# Redesigning a nanobody against the flagellar export chaperone FliS

Target, FliS from Acidithiobacillus: MPLSLPMEEARNVSMQQLPLMLTADPIRGLSGDRTDGLILLGLEGIVEYMRRIRVAIERRDAAAKKSAMERAQQIVQHLLVNLDEDLPTEQLLRLDSLYRYLLLKLAHANLFNEAQAILACRPIVDDLRGLWMVILSSSSEHSGSFSGQVDFERMLVG

Starting nanobody, numbered sequentially along the chain: EVQLVESGGGLVQAGGSLRLSCAASGFTNIFFAMTWYRQAPGKEREWVAAISPTGRRRYADSVKGRFTISRDNSKNTVYLQMNSLKPEDTAVYYCNVIEILIGEEDIKYWGQGTQVTVSS

The predicted pose of the binder on its target:
Amino acid sequence: MPLSLPMEEARNVSMQQLPLMLTADPIRGLSGDRTDGLILLGLEGIVEYMRRIRVAIERRDAAAKKSAMERAQQIVQHLLVNLDEDLPTEQLLRLDSLYRYLLLKLAHANLFNEAQAILACRPIVDDLRGLWMVILSSSSEHSGSFSGQVDFERMLVG
Amino acid sequence: EVQLVESGGGLVQAGGSLRLSCAASGFTNIFFAMTWYRQAPGKEREWVAAISPTGRRRYADSVKGRFTISRDNSKNTVYLQMNSLKPEDTAVYYCNVIEILIGEEDIKYWGQGTQVTVSS
């Protein structure tokens, strides 16, 4: 079974609609599974727009690069602005830091028109995905009664 | 070499104010969370406040409404404005920085601390 929260619905969503969809269904709203899918869809959208940026740089197509860059930045900005303020402090600070770092790296790649700099953004998206997978798994409590929530003291001890 | 230097501690009467500073230098990247902790004599170190790179702020319940954390990213400096100070705020205050490493464990750095003493 695909990982999966509404993969078929995700395939039908326009990349131009992603920022609007992320704001229309708050993480704490009516459906946790749907919220989980929208965050992960947003990260996949960022990866796809990063691919389009790289191709546009290689083809020296400034208009295509500008359009794809704006879309990628819009998605990252929406995910950053709409972070759930009730997340544990450690998770909130890490997500905030990773999203901001990604925005700065995308801006660098845009300014210097470097396809290789876009490839360097992918590990940041992978770290974001990994952190979200941990957060979402803890929220679902699939492993029974034990809380999987990471507190700030546990991060300090390591 | 990474260094964190706290300053601004001192002796103050209850109800007074102090502003702590923590200047960070020597980092290889600039994307880090900054936090304040404190430790009173004979007690465990406790978390006080945190600020994200984009300015999101969090506070321990014991200091909400009295303390304000802020940062100046151009100087890599974080501040803790402490108002309405109480004798129970007496502690050594520590700055902590978490350096986010992509694909690796985060690195945590601690300053040497600055003493805050609130007399009744």
């Amino acid at each position: 079974m695909p990982l999966s929260l509404p993969m078929e619905e995700a395939r039908n969503v326009s990349m131009q609609q992603l920022p609007l969809m992320l704001t229309a269904d708050p993480i704490r709203g009516l459906s946790g599974d749907r919220t989980d899918g929208l965050i992960l869809l947003g990260l996949e959208g960022i990866v796809e727009y990063m691919r389009r940026i790289r191709v546009a740089i290689e083809r020296r197509d400034a208009a295509a690069k500008k359009s794809a860059m704006e879309r990628a930045q819009q998605i990252v900005q929406h995910l950053l602005v709409n972070l759930d303020e009730d997340l544990p402090t450690e998770q909130l600070l890490r997500l905030d830091s990773l999203y901001r770092y990604l925005l700065l790296k995308l801006a660098h790649a845009n300014l210097f028109n470097e396809a290789q700099a876009i490839l360097a953004c992918r590990p940041i998206v992978d770290d974001l995905r990994g952190l979200w997978m941990v957060i979402l798994s803890s929220s679902s409590e699939h492993s029974g009664s034990f809380s999987g929530q990471v507190d700030f003291e546990r991060m300090l001890v390591g | 070499e990474v260094q964190l230097v706290e300053s601004g501690g001192g002796l103050v009467q209850a109800g007074g104010s102090l502003r702590l500073s923590c200047a960070a230098s020597g980092f290889t990247n600039i994307f880090f969370a900054m936090t304040w902790y404190r430790q009173a004599p004979g007690k465990e170190r406790e978390w006080v406040a945190a600020i994200s790179p984009t300015g999101r702020r969090r506070y321990a319940d014991s200091v909400k409404g009295r303390f304000t954390i802020s940062r100046d990213n151009s100087k890599n400096t974080v501040y803790l404005q402490m108002n309405s100070l109480k004798p129970e705020d007496t502690a050594v205050y520590y700055c902590n920085v978490i350096e986010i490493l992509i694909g690796e464990e985060d690195i945590k750095y601690w300053g040497q601390g600055t003493q805050v003493t609130v007399s009744s």

All structures and binding outcomes here were computed, and none was checked by experiment.

## I51->H + S52->E + R56->Y

Predicted binding went down sharply, and no reliable complex emerged. In the starting design's CDR2, R56 had formed salt bridges with target E85 and D96 and hydrogen bonds to the backbone of L80 and V81. S52 had hydrogen-bonded to target D96, while I51 only grazed target L93. Removing a positive charge and adding a negative one beside D96 plausibly spoiled this acidic site.

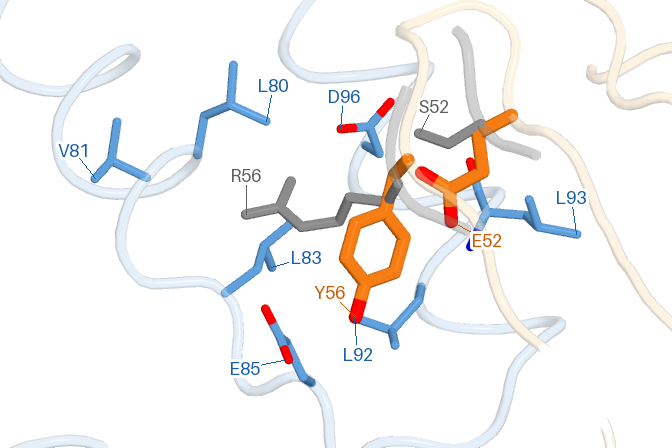
R56->Y and S52->E near target L80, V81, E85 and D96, with old side chains gray, new ones orange and target residues blue. The close-ups each come from a single predicted structure, whose polar contacts are dashed; a bond that most other predictions lack is treated as absent in the text.

## P53->E + T54->A + R58->K

These CDR2 replacements likely disfavored complex formation. E53 lost the proline's contact with target S97. A54 still touched target R100 but gave up the threonine's hydrogen bonds to D96, and K58 lay against target T89 without the arginine's hydrogen bonds. Binder R56 also lost its hold on the target backbone. The thinner polar network may explain the decline.

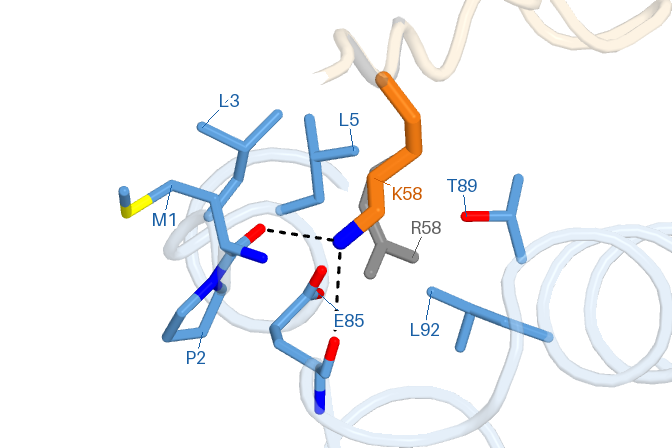
R58->K near target E85, T89 and L92, with the old binder laid onto the new pose.

## F31->L + S52->T + R58->K

The short version: likely better binding. In CDR1, L31 kept contact with target Y101 but not L104. T52 retained the hydrogen bond to target D96 and also reached L93, as its extra methyl group might allow. This time K58 preserved the hydrogen bonds to target T89 and the L87 backbone, and rested on L92. Binder K108 gained a salt bridge with target E90. All three replacements entered the parent sequence, the best design so far.

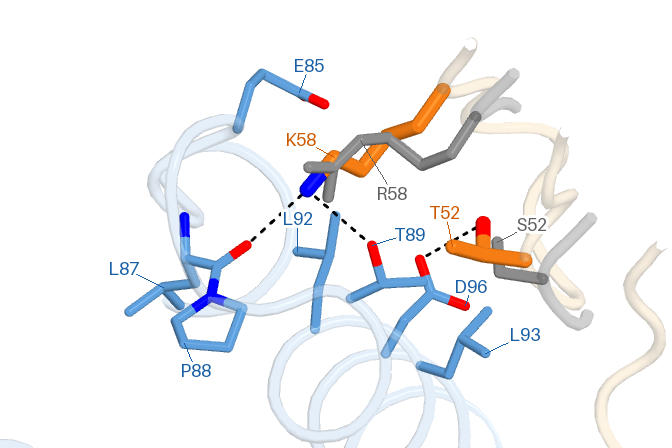
R58->K and S52->T near target L87, T89, L92, L93 and D96.

## A33->R + R56->L + G103->A

This variant probably bound the target far worse, and it had no dependable pose. Leucine could not reproduce R56's salt bridges with target E85 and D96. Arginine put a long, charged side chain where A33 had met hydrophobic target L93. In CDR3, G103 had made a backbone hydrogen bond to target D127, but the effect of alanine there could not be separated out.

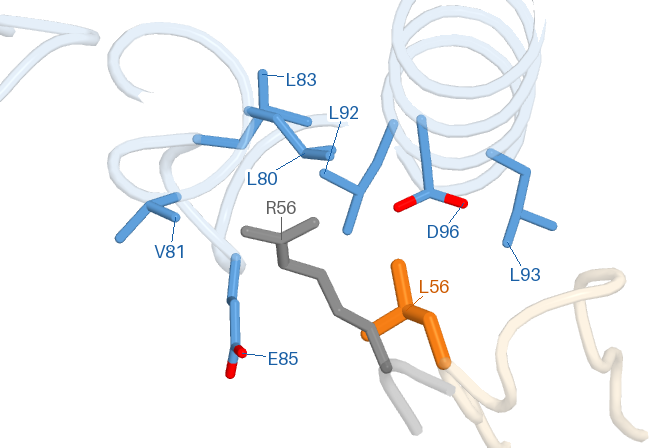
R56->L near target L80, V81, E85 and D96.

## R56->T + I98->Y + G103->T

In the prediction, these replacements greatly weakened binding and left the pose uncertain. Threonine is uncharged and presumably too short to span target E85 and D96 as R56 had. Tyrosine added bulk where binder I98 had touched target E90, and T103 added a branched side chain beside target D127. The missing arginine was again a suspect.

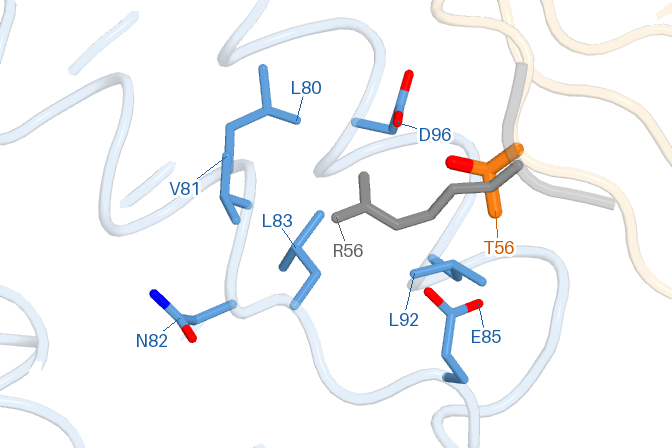
R56->T near target L80, E85 and D96, with the variant laid onto the earlier design's pose.

## L31->G + R56->P + I102->L

Affinity was estimated to be far below that of the parent sequence, with no credible complex. Glycine removed the side chain that had met target Y101, while proline erased R56's charge and constrained the CDR2 backbone. The milder I102->L reshaped a CDR3 side chain that had rested on target Y101, P123 and I124.

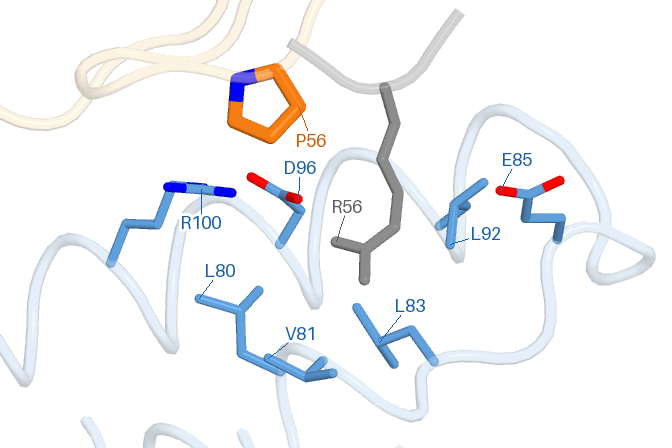
R56->P near target E85, D96 and R100.

## A33->I + P53->E + T54->G

Here predicted binding went up, and the pose shifted. I33 met target L93 as alanine had, with more hydrophobic surface to offer. E53 left target S97, and G54 merely brushed R100, giving up the threonine's hydrogen bonds to D96. Binder R56 lost its hydrogen bond to target L80 but settled against L93 and D96, close to the like-charged R100. Better packing around L93 may have outweighed the losses, and this design became the parent sequence.

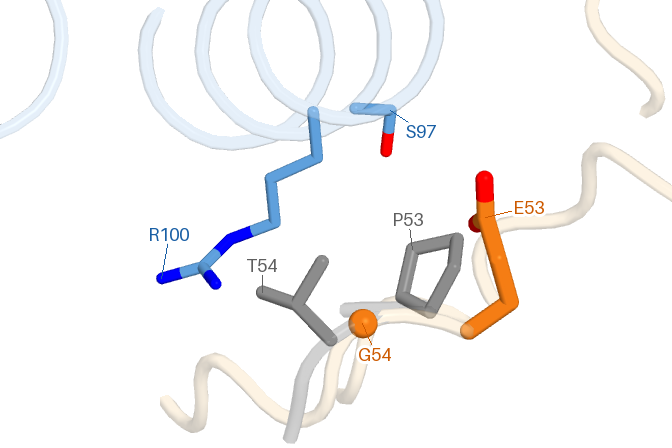
T54->G and P53->E near target S97 and R100, with the old binder laid onto the new pose.

## L31->F + T52->S + L101->R

This combination likely made complex formation less favorable. F31 touched target S97 and Y101 just as leucine had, and S52 kept the threonine's contacts with target L93 and D96. Binder R101, like the leucine before it, only skimmed target R94 and D127. Binder W110 lost contact with target L156, but the contacts offered no clear explanation.

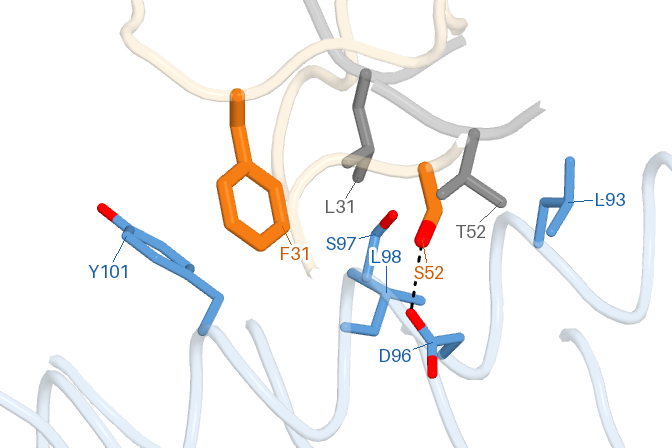
T52->S and L31->F near target L93, D96, S97 and Y101.

## I98->E + L101->R + E104->R

In short, there was likely no change in binding. These CDR3 positions had contributed little direct contact. E98 came near the like-charged target E90, R101 grazed target D127, and R104 lost the glutamate's faint contact with target R94. The new charges found no firm partners, and the parent sequence was kept.

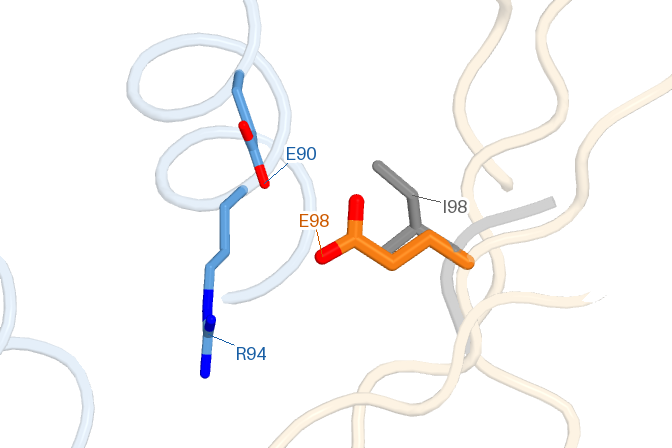
I98->E near target E90 and R94.

## L31->I + I33->F + K58->T + D106->W

The variant probably bound much more poorly, and no trustworthy pose was found. Tryptophan could not replace D106's salt bridge with target R94. Threonine was probably too short for K58's contacts with target T89, L92 and the E85 backbone. Phenylalanine may have crowded target L93, while I31 altered the shape facing target Y101. Any of these could have contributed.

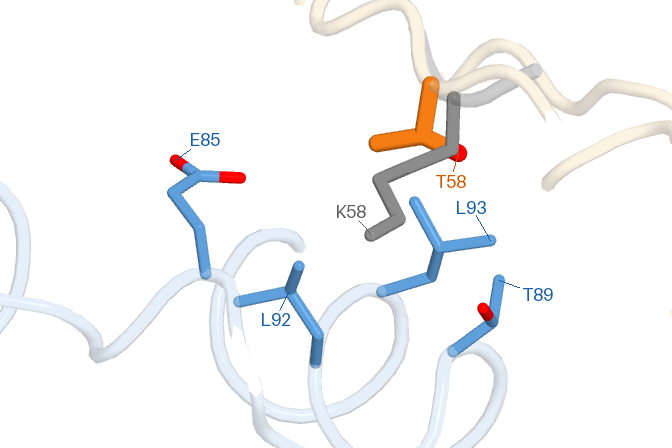
K58->T near target E85, T89, L92 and L93.

## I33->Y + I100->D + G103->N

These replacements were predicted to weaken binding severely, leaving no well-defined complex. Tyrosine again placed a ring where I33 had fitted against target L93. Binder I100 had leaned on target R94, and although aspartate might seem a natural partner for arginine, it sacrificed that nonpolar surface. N103 added bulk at the backbone contact with target D127.

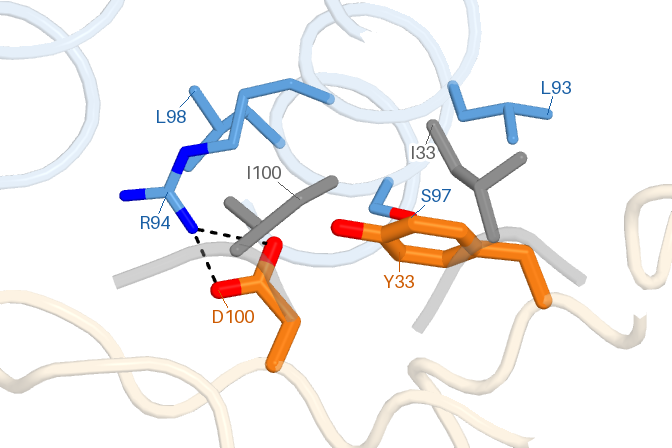
I33->Y and I100->D near target L93, R94, S97 and L98.

## T28->I + F32->N + I98->E

Estimated affinity was higher than that of the parent sequence. Neither CDR1 position, 28 or 32, held the target before or after, and E98 again sat near target E90. Elsewhere, binder K58 gained a salt bridge with target E85, while T52 lost its hydrogen bond to D96. The benefit may have been indirect, perhaps through loop shape. All three replacements were carried forward.

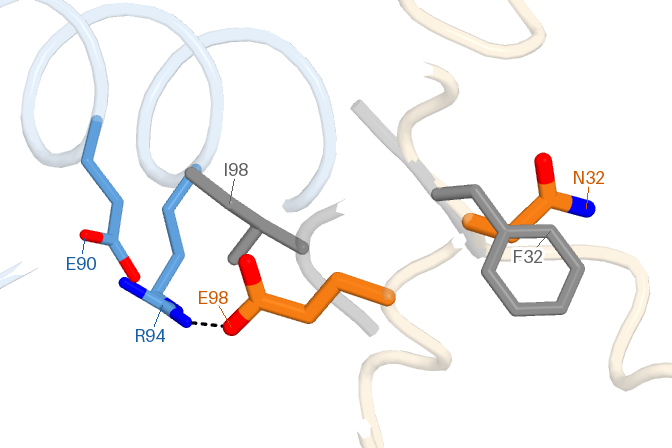
I98->E and F32->N, shown with target E90 and R94.

## A50->P + I100->V + I102->S

Predicted binding fell steeply, although a pose remained. In CDR2, P50 met target L93 more fully than alanine had, but the shorter V100 scarcely reached target R94. S102 traded the isoleucine's packing against target Y101, P123 and I124 for a hydrogen bond to D127, and K58 lost its salt bridge with target E85. One inference was that a polar contact could not repay the loss of hydrophobic packing.

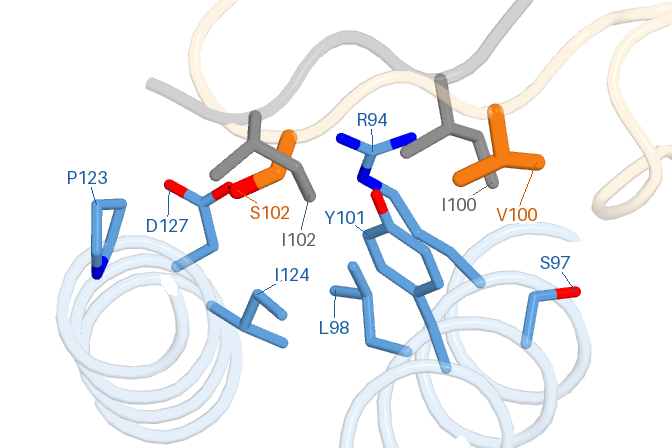
I102->S and I100->V near target R94, Y101, P123, I124 and D127.

## E99->I + E104->G + K108->D

These CDR3 replacements likely left complex formation unaffected. Binder positions 99 and 104 had no lasting target contact in either form, and D108 lost only the lysine's glancing contacts with target E90, M155 and L156. Little seemed to be at stake at these positions, and the parent sequence stood.

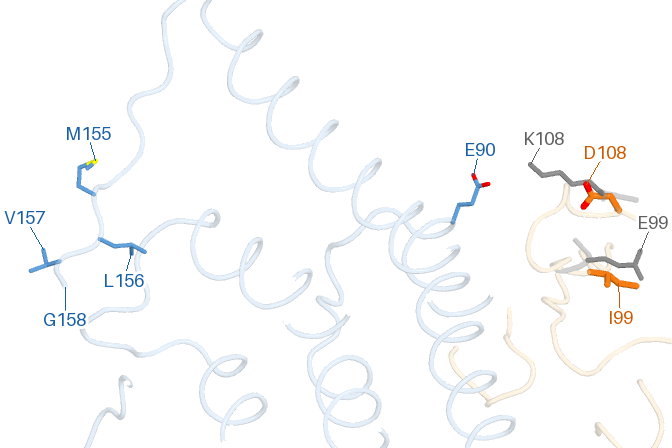
K108->D and E99->I, shown with target E90, M155 and L156.

## K58->R + I102->L + D106->S

The upshot was likely no change in binding. R58 lay along target T89, L92 and L93 but lost the lysine's bonds to E85. L102 kept target P123 and I124 and exchanged Y101 for D127, while binder I30 picked up Y101. S106 held target R94 by a hydrogen bond instead of a salt bridge. Each replacement preserved part of the old role, which may explain the tolerance. None was retained.

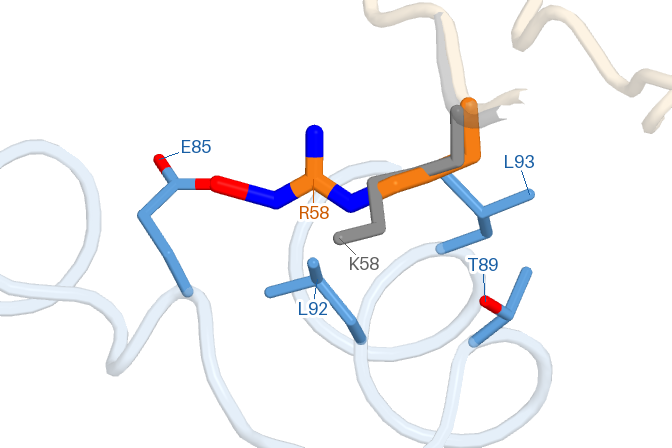
K58->R near target E85, T89, L92 and L93.

## R56->H + E98->K + I100->A

This variant probably bound far worse and could not be placed reliably on the target. Histidine, shorter and mostly neutral, was a poor substitute for R56 between target E85 and D96. Alanine removed most of the side chain that had rested on target R94. K98 might have complemented target E90, but no benefit could be seen in this company.

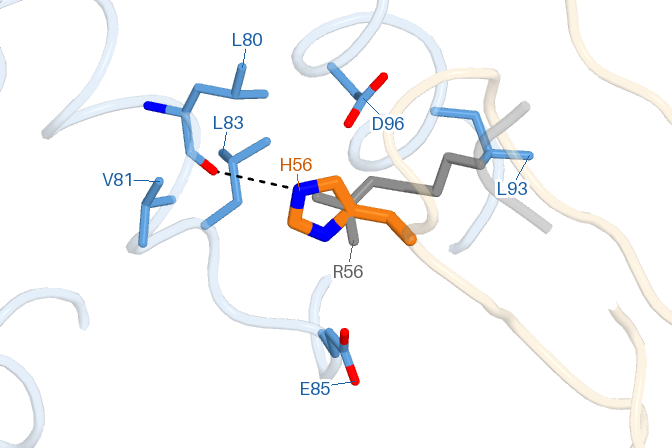
R56->H near target E85, L93 and D96.

## I30->S + L101->R + G103->S + E105->P

These replacements strengthened predicted binding. S103 kept the backbone hydrogen bond to target D127, so glycine was not essential there. R101 only brushed target R94 and D127, and binder positions 30 and 105 made no stable contact before or after. Proline may have steadied CDR3, but the contacts did not explain the gain. This design became the parent sequence.

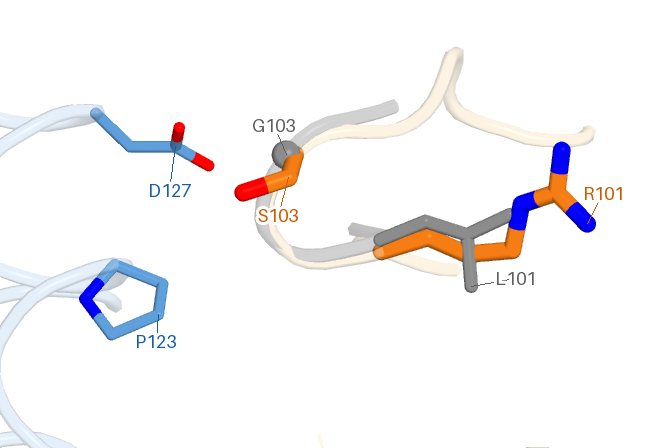
G103->S and L101->R near target P123 and D127.

## The resulting design

That last design was the best overall, with a confidently modelled interface and predicted binding far better than at the start.

Final sequence: EVQLVESGGGLVQAGGSLRLSCAASGFINSLNIMTWYRQAPGKEREWVAAITEGGRRKYADSVKGRFTISRDNSKNTVYLQMNSLKPEDTAVYYCNVEEIRISEPDIKYWGQGTQVTVSS

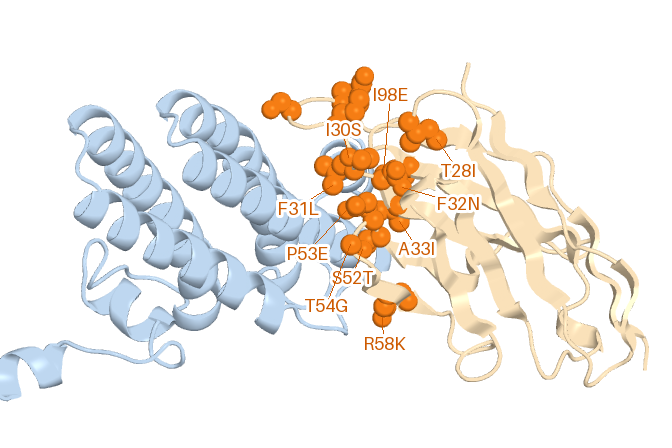
The whole final complex, with the target pale blue, the binder pale orange and side chains that differ from the start as orange spheres.

## What FliS wants from a binder

The predictions favored arginine at binder position 56, bridging target E85 and D96. Every design that replaced it lost a reliable pose, although each also carried other changes. Nearby, they favored a long basic residue at 58, lying across target T89 and L92, and a small hydroxyl-bearing residue at 52, preferably threonine.

They also favored moderately sized aliphatic side chains: isoleucine at binder position 33 against target L93, leucine at 31 against Y101, isoleucine at 100 against R94, and isoleucine or leucine at 102 against P123 and I124. Glycine or serine at 103 preserved the backbone hydrogen bond to target D127, and aspartate or serine at 106 engaged target R94.

The changes to avoid, judging from combined replacements, were aromatics or arginine at binder position 33, shorter side chains at 100, serine at 102 and an acid at 52 beside target D96. Peripheral positions such as 99, 104 and 108 tolerated very different chemistry with little predicted effect.